Side-chain changes in a nanobody modelled against a DUF4116 protein

A lone aspartate, the only acidic residue in a site dominated by leucines, marked the binding surface of the target, a DUF4116 domain-containing protein from Arcobacteraceae. All structures were computed, and effects on binding were estimated from these models rather than measured.

Target sequence, possibly a single domain: MDFERFIEKINNNFEYKTIVKKVLSNEPCALQDAKEYLKDDKELVLFVSRFDRLIGEHISTNLKKDKEFLLEFSKYNHTAPYFMDDSLRTNKKFLLDLIKVNYKTLLLLNLDYILGLKDENN

Starting nanobody (VHH): QLQLVESGGGLVQAGGSLRLSCTASGSADRMGWFRQGPGKEREFVAVIDVGDGRTYYVDSVKGRFTISRDNAKNTLYLQMNSLKSEDTAVYYCAATNPKRLARVYWGKGTRVTVSS

Numbering ran sequentially along each chain and followed no antibody scheme. In the starting model, the binder's first two loops (CDR1 and CDR2) and framework covered the largely helical target stretch from Tyr103 to Leu117, while CDR3 reached target Arg53, His78 and Tyr82. Each variant was made from, and compared with, the best design so far, called the parent.

Binding with Val47Tyr was predicted to worsen sharply. Binder Val47, just before CDR2, had rested against target Leu111, and with tyrosine the model could no longer place the nanobody reliably. The ring was probably too large for a space suited to a short, branched side chain.

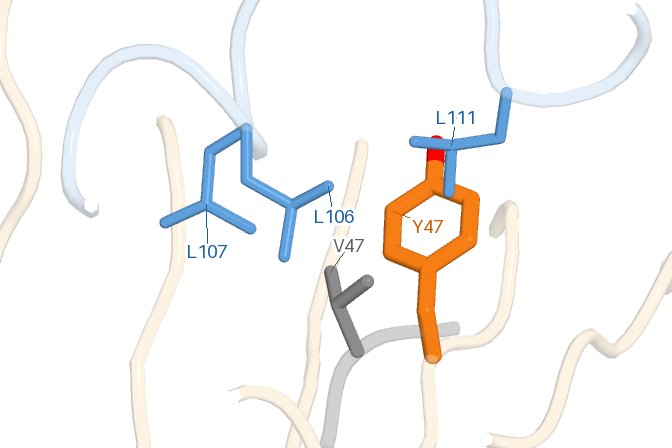
Val47Tyr near target Leu106, Leu107 and Leu111, with the old side chain gray, the new one orange and target residues blue. The close-ups each come from a single predicted structure, whose polar contacts are dashed; a bond that most other predictions lack is treated as absent in the text.

According to the model, Arg30Tyr/Asp52Glu likely diminished binding greatly. In the parent, binder Arg30 in CDR1 hydrogen-bonded to the backbone of target Leu106 and Leu109, while binder Asp52 in CDR2 lay near the like-charged target Asp112. No dependable complex emerged. Tyrosine may have failed to replace those bonds, and glutamate kept the negative charge.

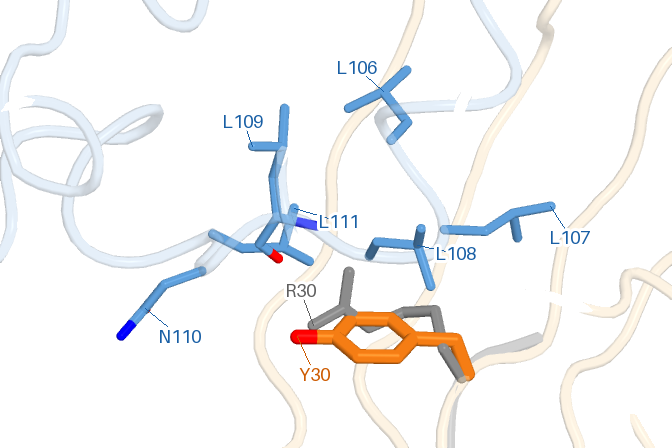
Arg30Tyr, overlaid on the parent's pose, beside target Leu106 through Leu111.

The Val47Phe/Leu101Gln variant was expected to leave the nanobody much less able to bind. It put another ring where binder Val47 met target Leu111, and a polar group where binder Leu101, in CDR3, touched target Leu54 and Tyr82. The placement was uncertain, although crowding at position 47 would agree with the earlier tyrosine result.

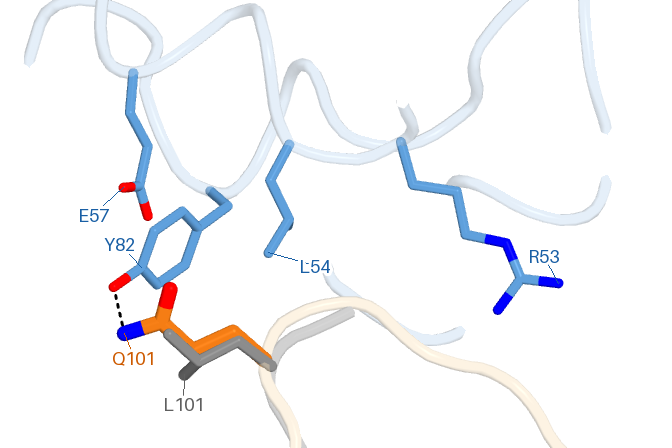
Leu101Gln with target Arg53, Leu54 and Tyr82.

Predicted binding with Arg30His/Leu101Trp fell steeply, and the model settled on no clear arrangement. Histidine's rigid ring might not have reproduced the bonds from binder Arg30 to the target backbone, and tryptophan added bulk near target Leu54 and Tyr82. Either change could have been responsible.

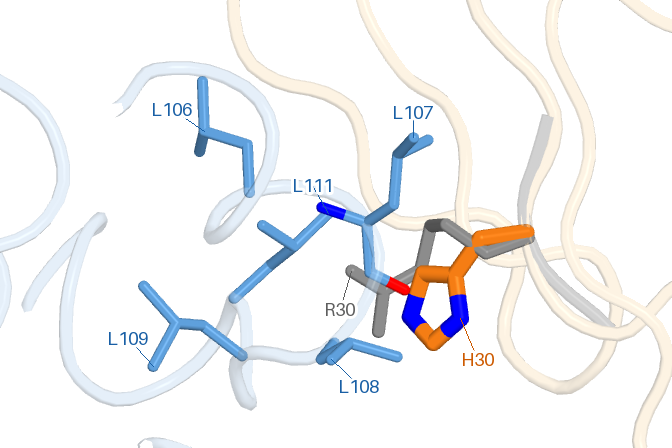
Arg30His, superimposed on the parent's pose, near target Leu106, Leu109 and Leu111.

The model suggested that Asp49Tyr/Ala102Asp weakened binding severely. Binder Asp49 had only grazed target Leu111, whereas binder Ala102 fitted against target Thr79 and Leu108 and bonded through its backbone to target His78. Without a trustworthy structure the cause stayed open, but a charge in that snug, partly nonpolar spot was plausibly costly.

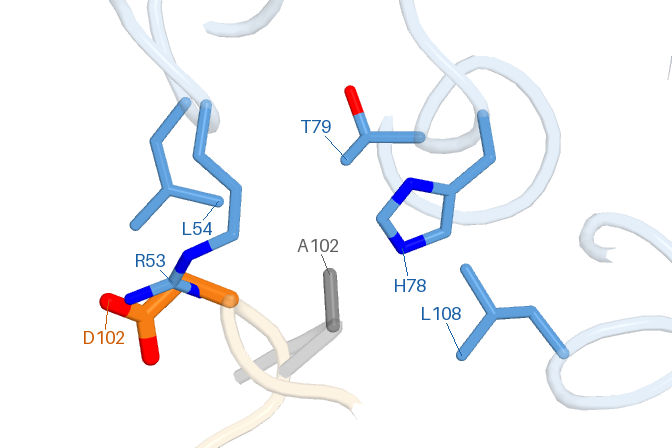
Ala102Asp, laid onto the parent's pose, with target His78, Thr79 and Leu108.

The Arg30Leu/Asp52Phe variant was computed to be far less able to bind, and its orientation was unresolved. A leucine side chain could not donate the hydrogen bonds that binder Arg30 made to target Leu106 and Leu109. Any benefit from removing the charge near target Asp112 was evidently outweighed.

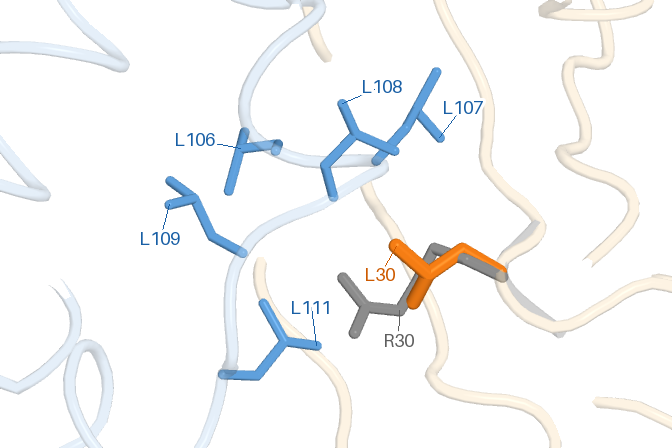
Arg30Leu, overlaid on the parent's pose, beside target Leu106, Leu107 and Leu109.

Modelled binding with Thr55Met/Val104His worsened greatly. Binder Thr55 had been at the fringe of target Leu111 and Leu115, while binder Val104 in CDR3 lay against target His78 and Leu107. Disturbing the closer contact seemed the likelier cause, but no reliable complex was available to check this.

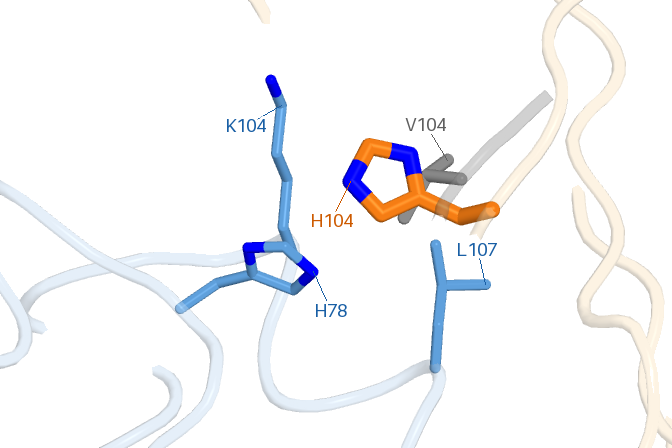
Val104His among target His78, Lys104 and Leu107.

By the model's estimate, Tyr56Leu/Ala102Ser likely diminished binding. The ring of binder Tyr56, just after CDR2, had spanned target Leu106, Ile114 and Leu115. Leucine may have covered that hydrophobic patch less fully, and serine added a hydroxyl near target Thr79 and Leu108, though the variant's contacts could not be established.

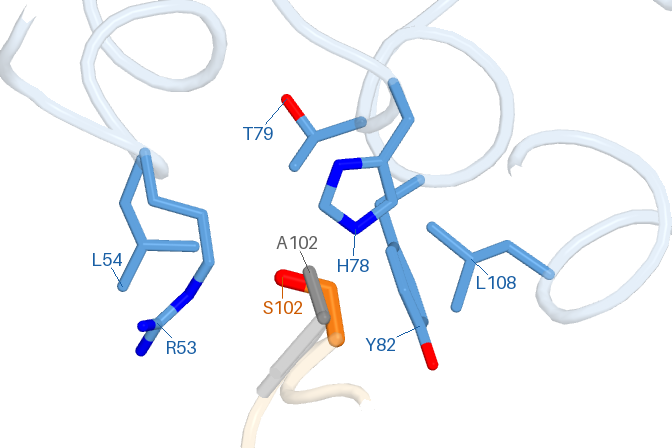
Ala102Ser with target His78, Thr79 and Leu108.

The Arg30Tyr/Arg54Ser variant was predicted to leave the binder far less able to engage the target, and it found no convincing placement. Besides again replacing binder Arg30, it removed binder Arg54 in CDR2, which had formed a salt bridge with target Asp112 and lain along target Leu111, Leu115 and Leu117. This variant could not separate the two losses.

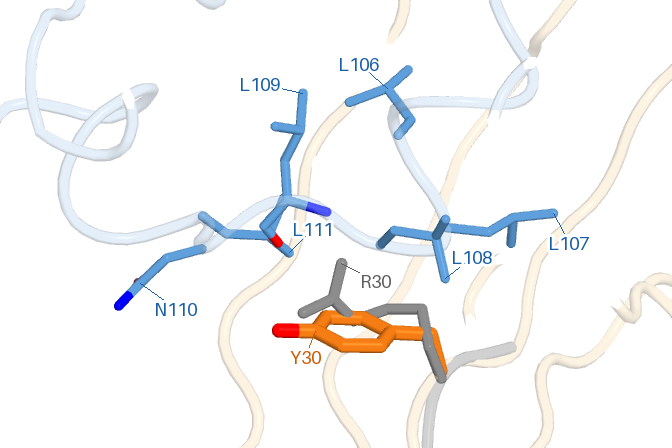
Arg30Tyr, superimposed on the parent's pose, near target Leu106 through Leu111.

Binding with Arg30Asn/Asp52Ser was predicted to improve, and this variant became the parent. Binder Asn30 kept the hydrogen bonds to the backbone of target Leu106 and Leu109 with a much shorter side chain. Binder Ser52 made no steady contact, but the like-charge pairing with target Asp112 was gone. Binder Phe34, Val47 and Asp49 gained contacts with target Lys104, Leu106 and Leu111, respectively, while binder Arg42 lost its backbone bond to target Tyr103. A closer fit and reduced repulsion may both have contributed.

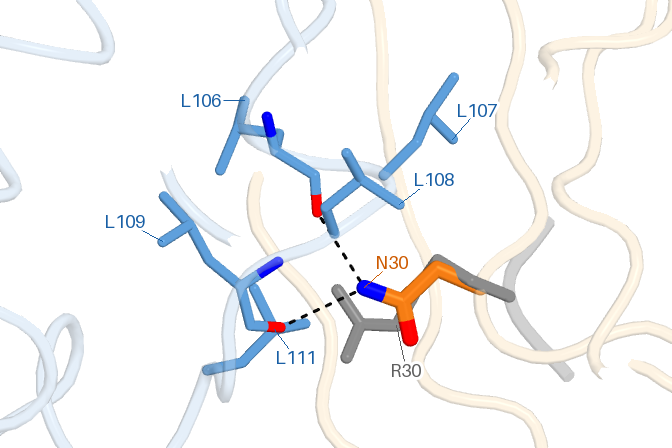
Arg30Asn beside target Leu106, Leu107 and Leu109.

The model indicated that Asn30Met/Val104Leu likely reduced binding greatly, and it gave no dependable structure. Methionine lacked the amide with which binder Asn30 bonded to the target backbone. Leucine kept binder position 104 hydrophobic, but its different shape may have fitted poorly against target His78 and Leu107.

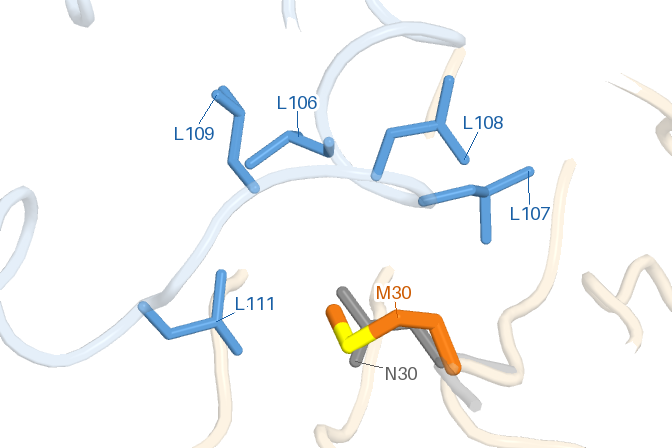
Asn30Met, laid onto the parent's pose, with target Leu106, Leu107 and Leu109.

The Gly32Trp/Thr96Leu variant was expected to be much less able to bind, and it could not be positioned with confidence. Binder Gly32 had lain just within reach of target Leu107. Binder Thr96, at the base of CDR3, had bonded to that leucine's backbone and also touched target Leu108. Crowding by tryptophan and loss of the threonine hydroxyl were both plausible causes.

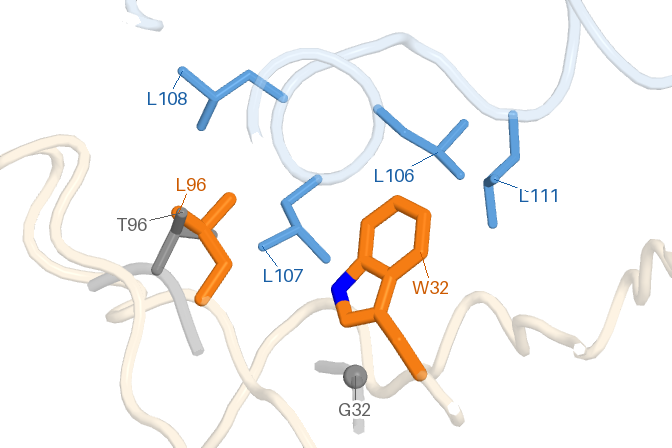
Gly32Trp/Thr96Leu near target Leu106, Leu107 and Leu108.

Computed binding with Thr96Arg/Leu101Val dropped sharply. Binder Arg96 still touched target Leu108 but lost both the hydrogen bond and the packing with target Leu107. Binder Val101 kept contact with target Tyr82 but not the backbone bond to target Arg53. Binder Asn30 also lost its bond to target Leu106, which suggested that the disturbance spread beyond the changed residues.

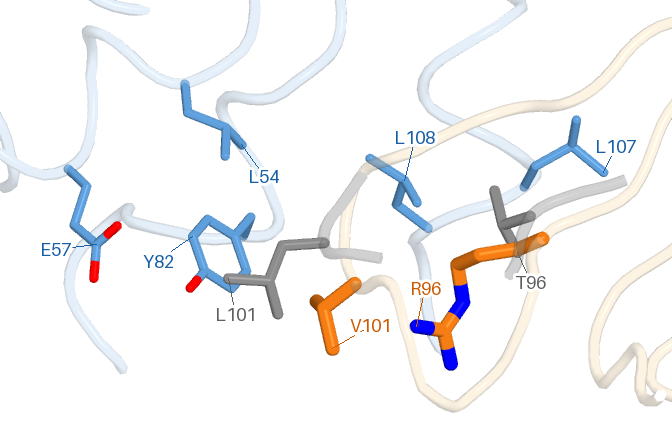
Thr96Arg/Leu101Val with target Tyr82, Leu107 and Leu108.

According to the model, Ala102Gly likely diminished binding. In this parent, binder Ala102 sat against target Thr79 and Tyr82. Glycine gave up that packing, kept the backbone bond to target His78 and added one to target Tyr82, and binder Arg103 no longer held its charge near target Arg53. These mixed shifts did not clearly explain the decline.

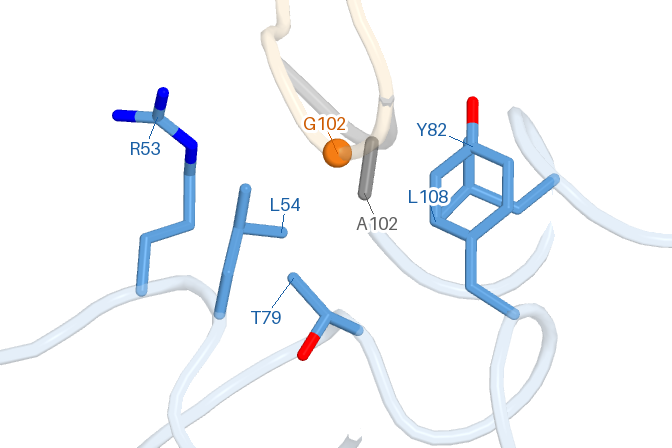
Ala102Gly near target Thr79, Tyr82 and Leu108.

The Leu101Asp/Arg103Tyr variant was predicted to leave the nanobody better able to bind, and both changes were carried forward. Binder Tyr103 lay against target Arg53 as the arginine had, but without a like charge. Binder Asp101 kept the backbone bond to target Arg53 and lost contact with target Tyr82. A less positive CDR3 probably suited the target's arginine, although no salt bridge appeared and neither change was tested alone.

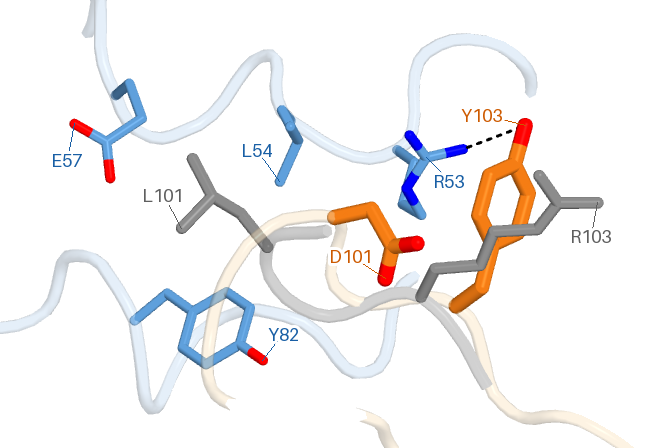
Leu101Asp/Arg103Tyr beside target Arg53, Leu54 and Tyr82.

Predicted binding with Arg54Ser held about level, and the parent was retained. Binder Ser54 replaced the salt bridge to target Asp112 with a hydrogen bond and gave up contacts with target Leu111, Leu115 and Leu117. The arginine thus appeared dispensable here, which pointed to the tyrosine as the likelier problem in Arg30Tyr/Arg54Ser.

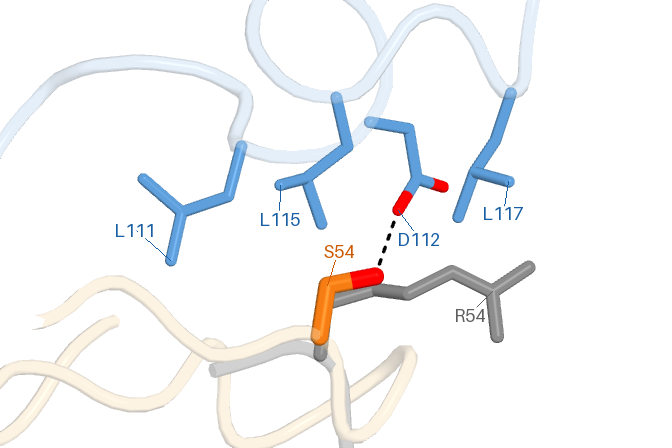
Arg54Ser with target Leu111, Asp112, Leu115 and Leu117.

The model suggested that Gly32Phe/Arg54Lys weakened binding severely, leaving no well-defined complex. Lysine preserved the charge facing target Asp112, at a binder position that had tolerated serine. Suspicion therefore fell on binder Phe32, which, like tryptophan before it, probably took up room needed by target Leu107.

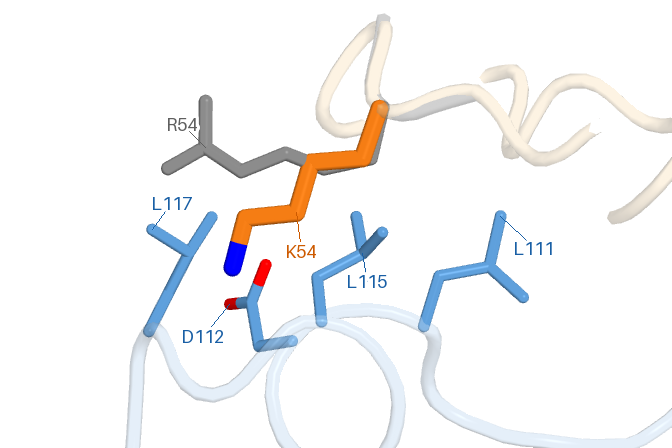
Arg54Lys, overlaid on the parent's pose, near target Leu111, Asp112 and Leu115.

The Ala102Gly variant, now made from the parent carrying Leu101Asp/Arg103Tyr, was expected to be better able to bind, and it was kept. Binder Gly102 lost alanine's packing against target Arg53, Thr79 and Tyr82, but its backbone bonded to target Arg53 as well as His78. Binder Asp49 also gained a hydrogen bond to the backbone of target Leu111. Because the same change had been unfavorable earlier, glycine's flexibility apparently helped only between its new neighbors.

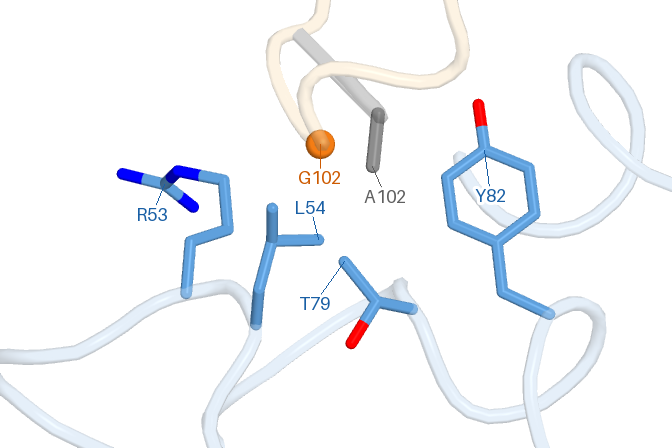
Ala102Gly beside target Arg53, Thr79 and Tyr82.

The best design overall carried Arg30Asn/Asp52Ser/Leu101Asp/Ala102Gly/Arg103Tyr. It was predicted to bind far better than the starting nanobody, and its interface was modelled with confidence.

Final sequence: QLQLVESGGGLVQAGGSLRLSCTASGSADNMGWFRQGPGKEREFVAVIDVGSGRTYYVDSVKGRFTISRDNAKNTLYLQMNSLKSEDTAVYYCAATNPKRDGYVYWGKGTRVTVSS

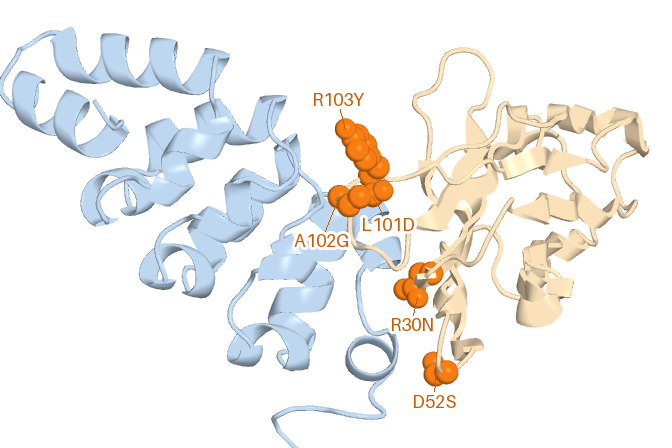
The final complex, with the target pale blue, the binder pale orange and side chains that differ from the start as orange spheres.

Taken together, the predictions favored a binder that covered the target's leucine-rich stretch while hydrogen-bonding to its exposed backbone. Short polar side chains made those bonds: binder Asn30 to target Leu106 and Leu109, binder Thr96 to target Leu107, and binder Asp49 to target Leu111. Hydrophobic cover came from compact valines at binder positions 47 and 104 and from binder Phe34, Phe44, Tyr56 and Trp106, although Tyr56 was the only one of these aromatics varied. Near target Asp112, the models accepted arginine or serine at binder position 54, and the favored design had a small, neutral residue at 52.

Around target Arg53, His78 and Tyr82, the predictions favored a CDR3 with Asp101, Gly102 and Tyr103, the glycine only alongside the other two, while binder Arg100 engaged target Tyr82. They disfavored rings at binder positions 32 and 47, ring-bearing or nonpolar residues at 30, larger replacements at 96 and 104, and like charges facing target Arg53 or Asp112. Most of these preferences were inferred from paired changes, so they were firmer for the combinations than for any single residue.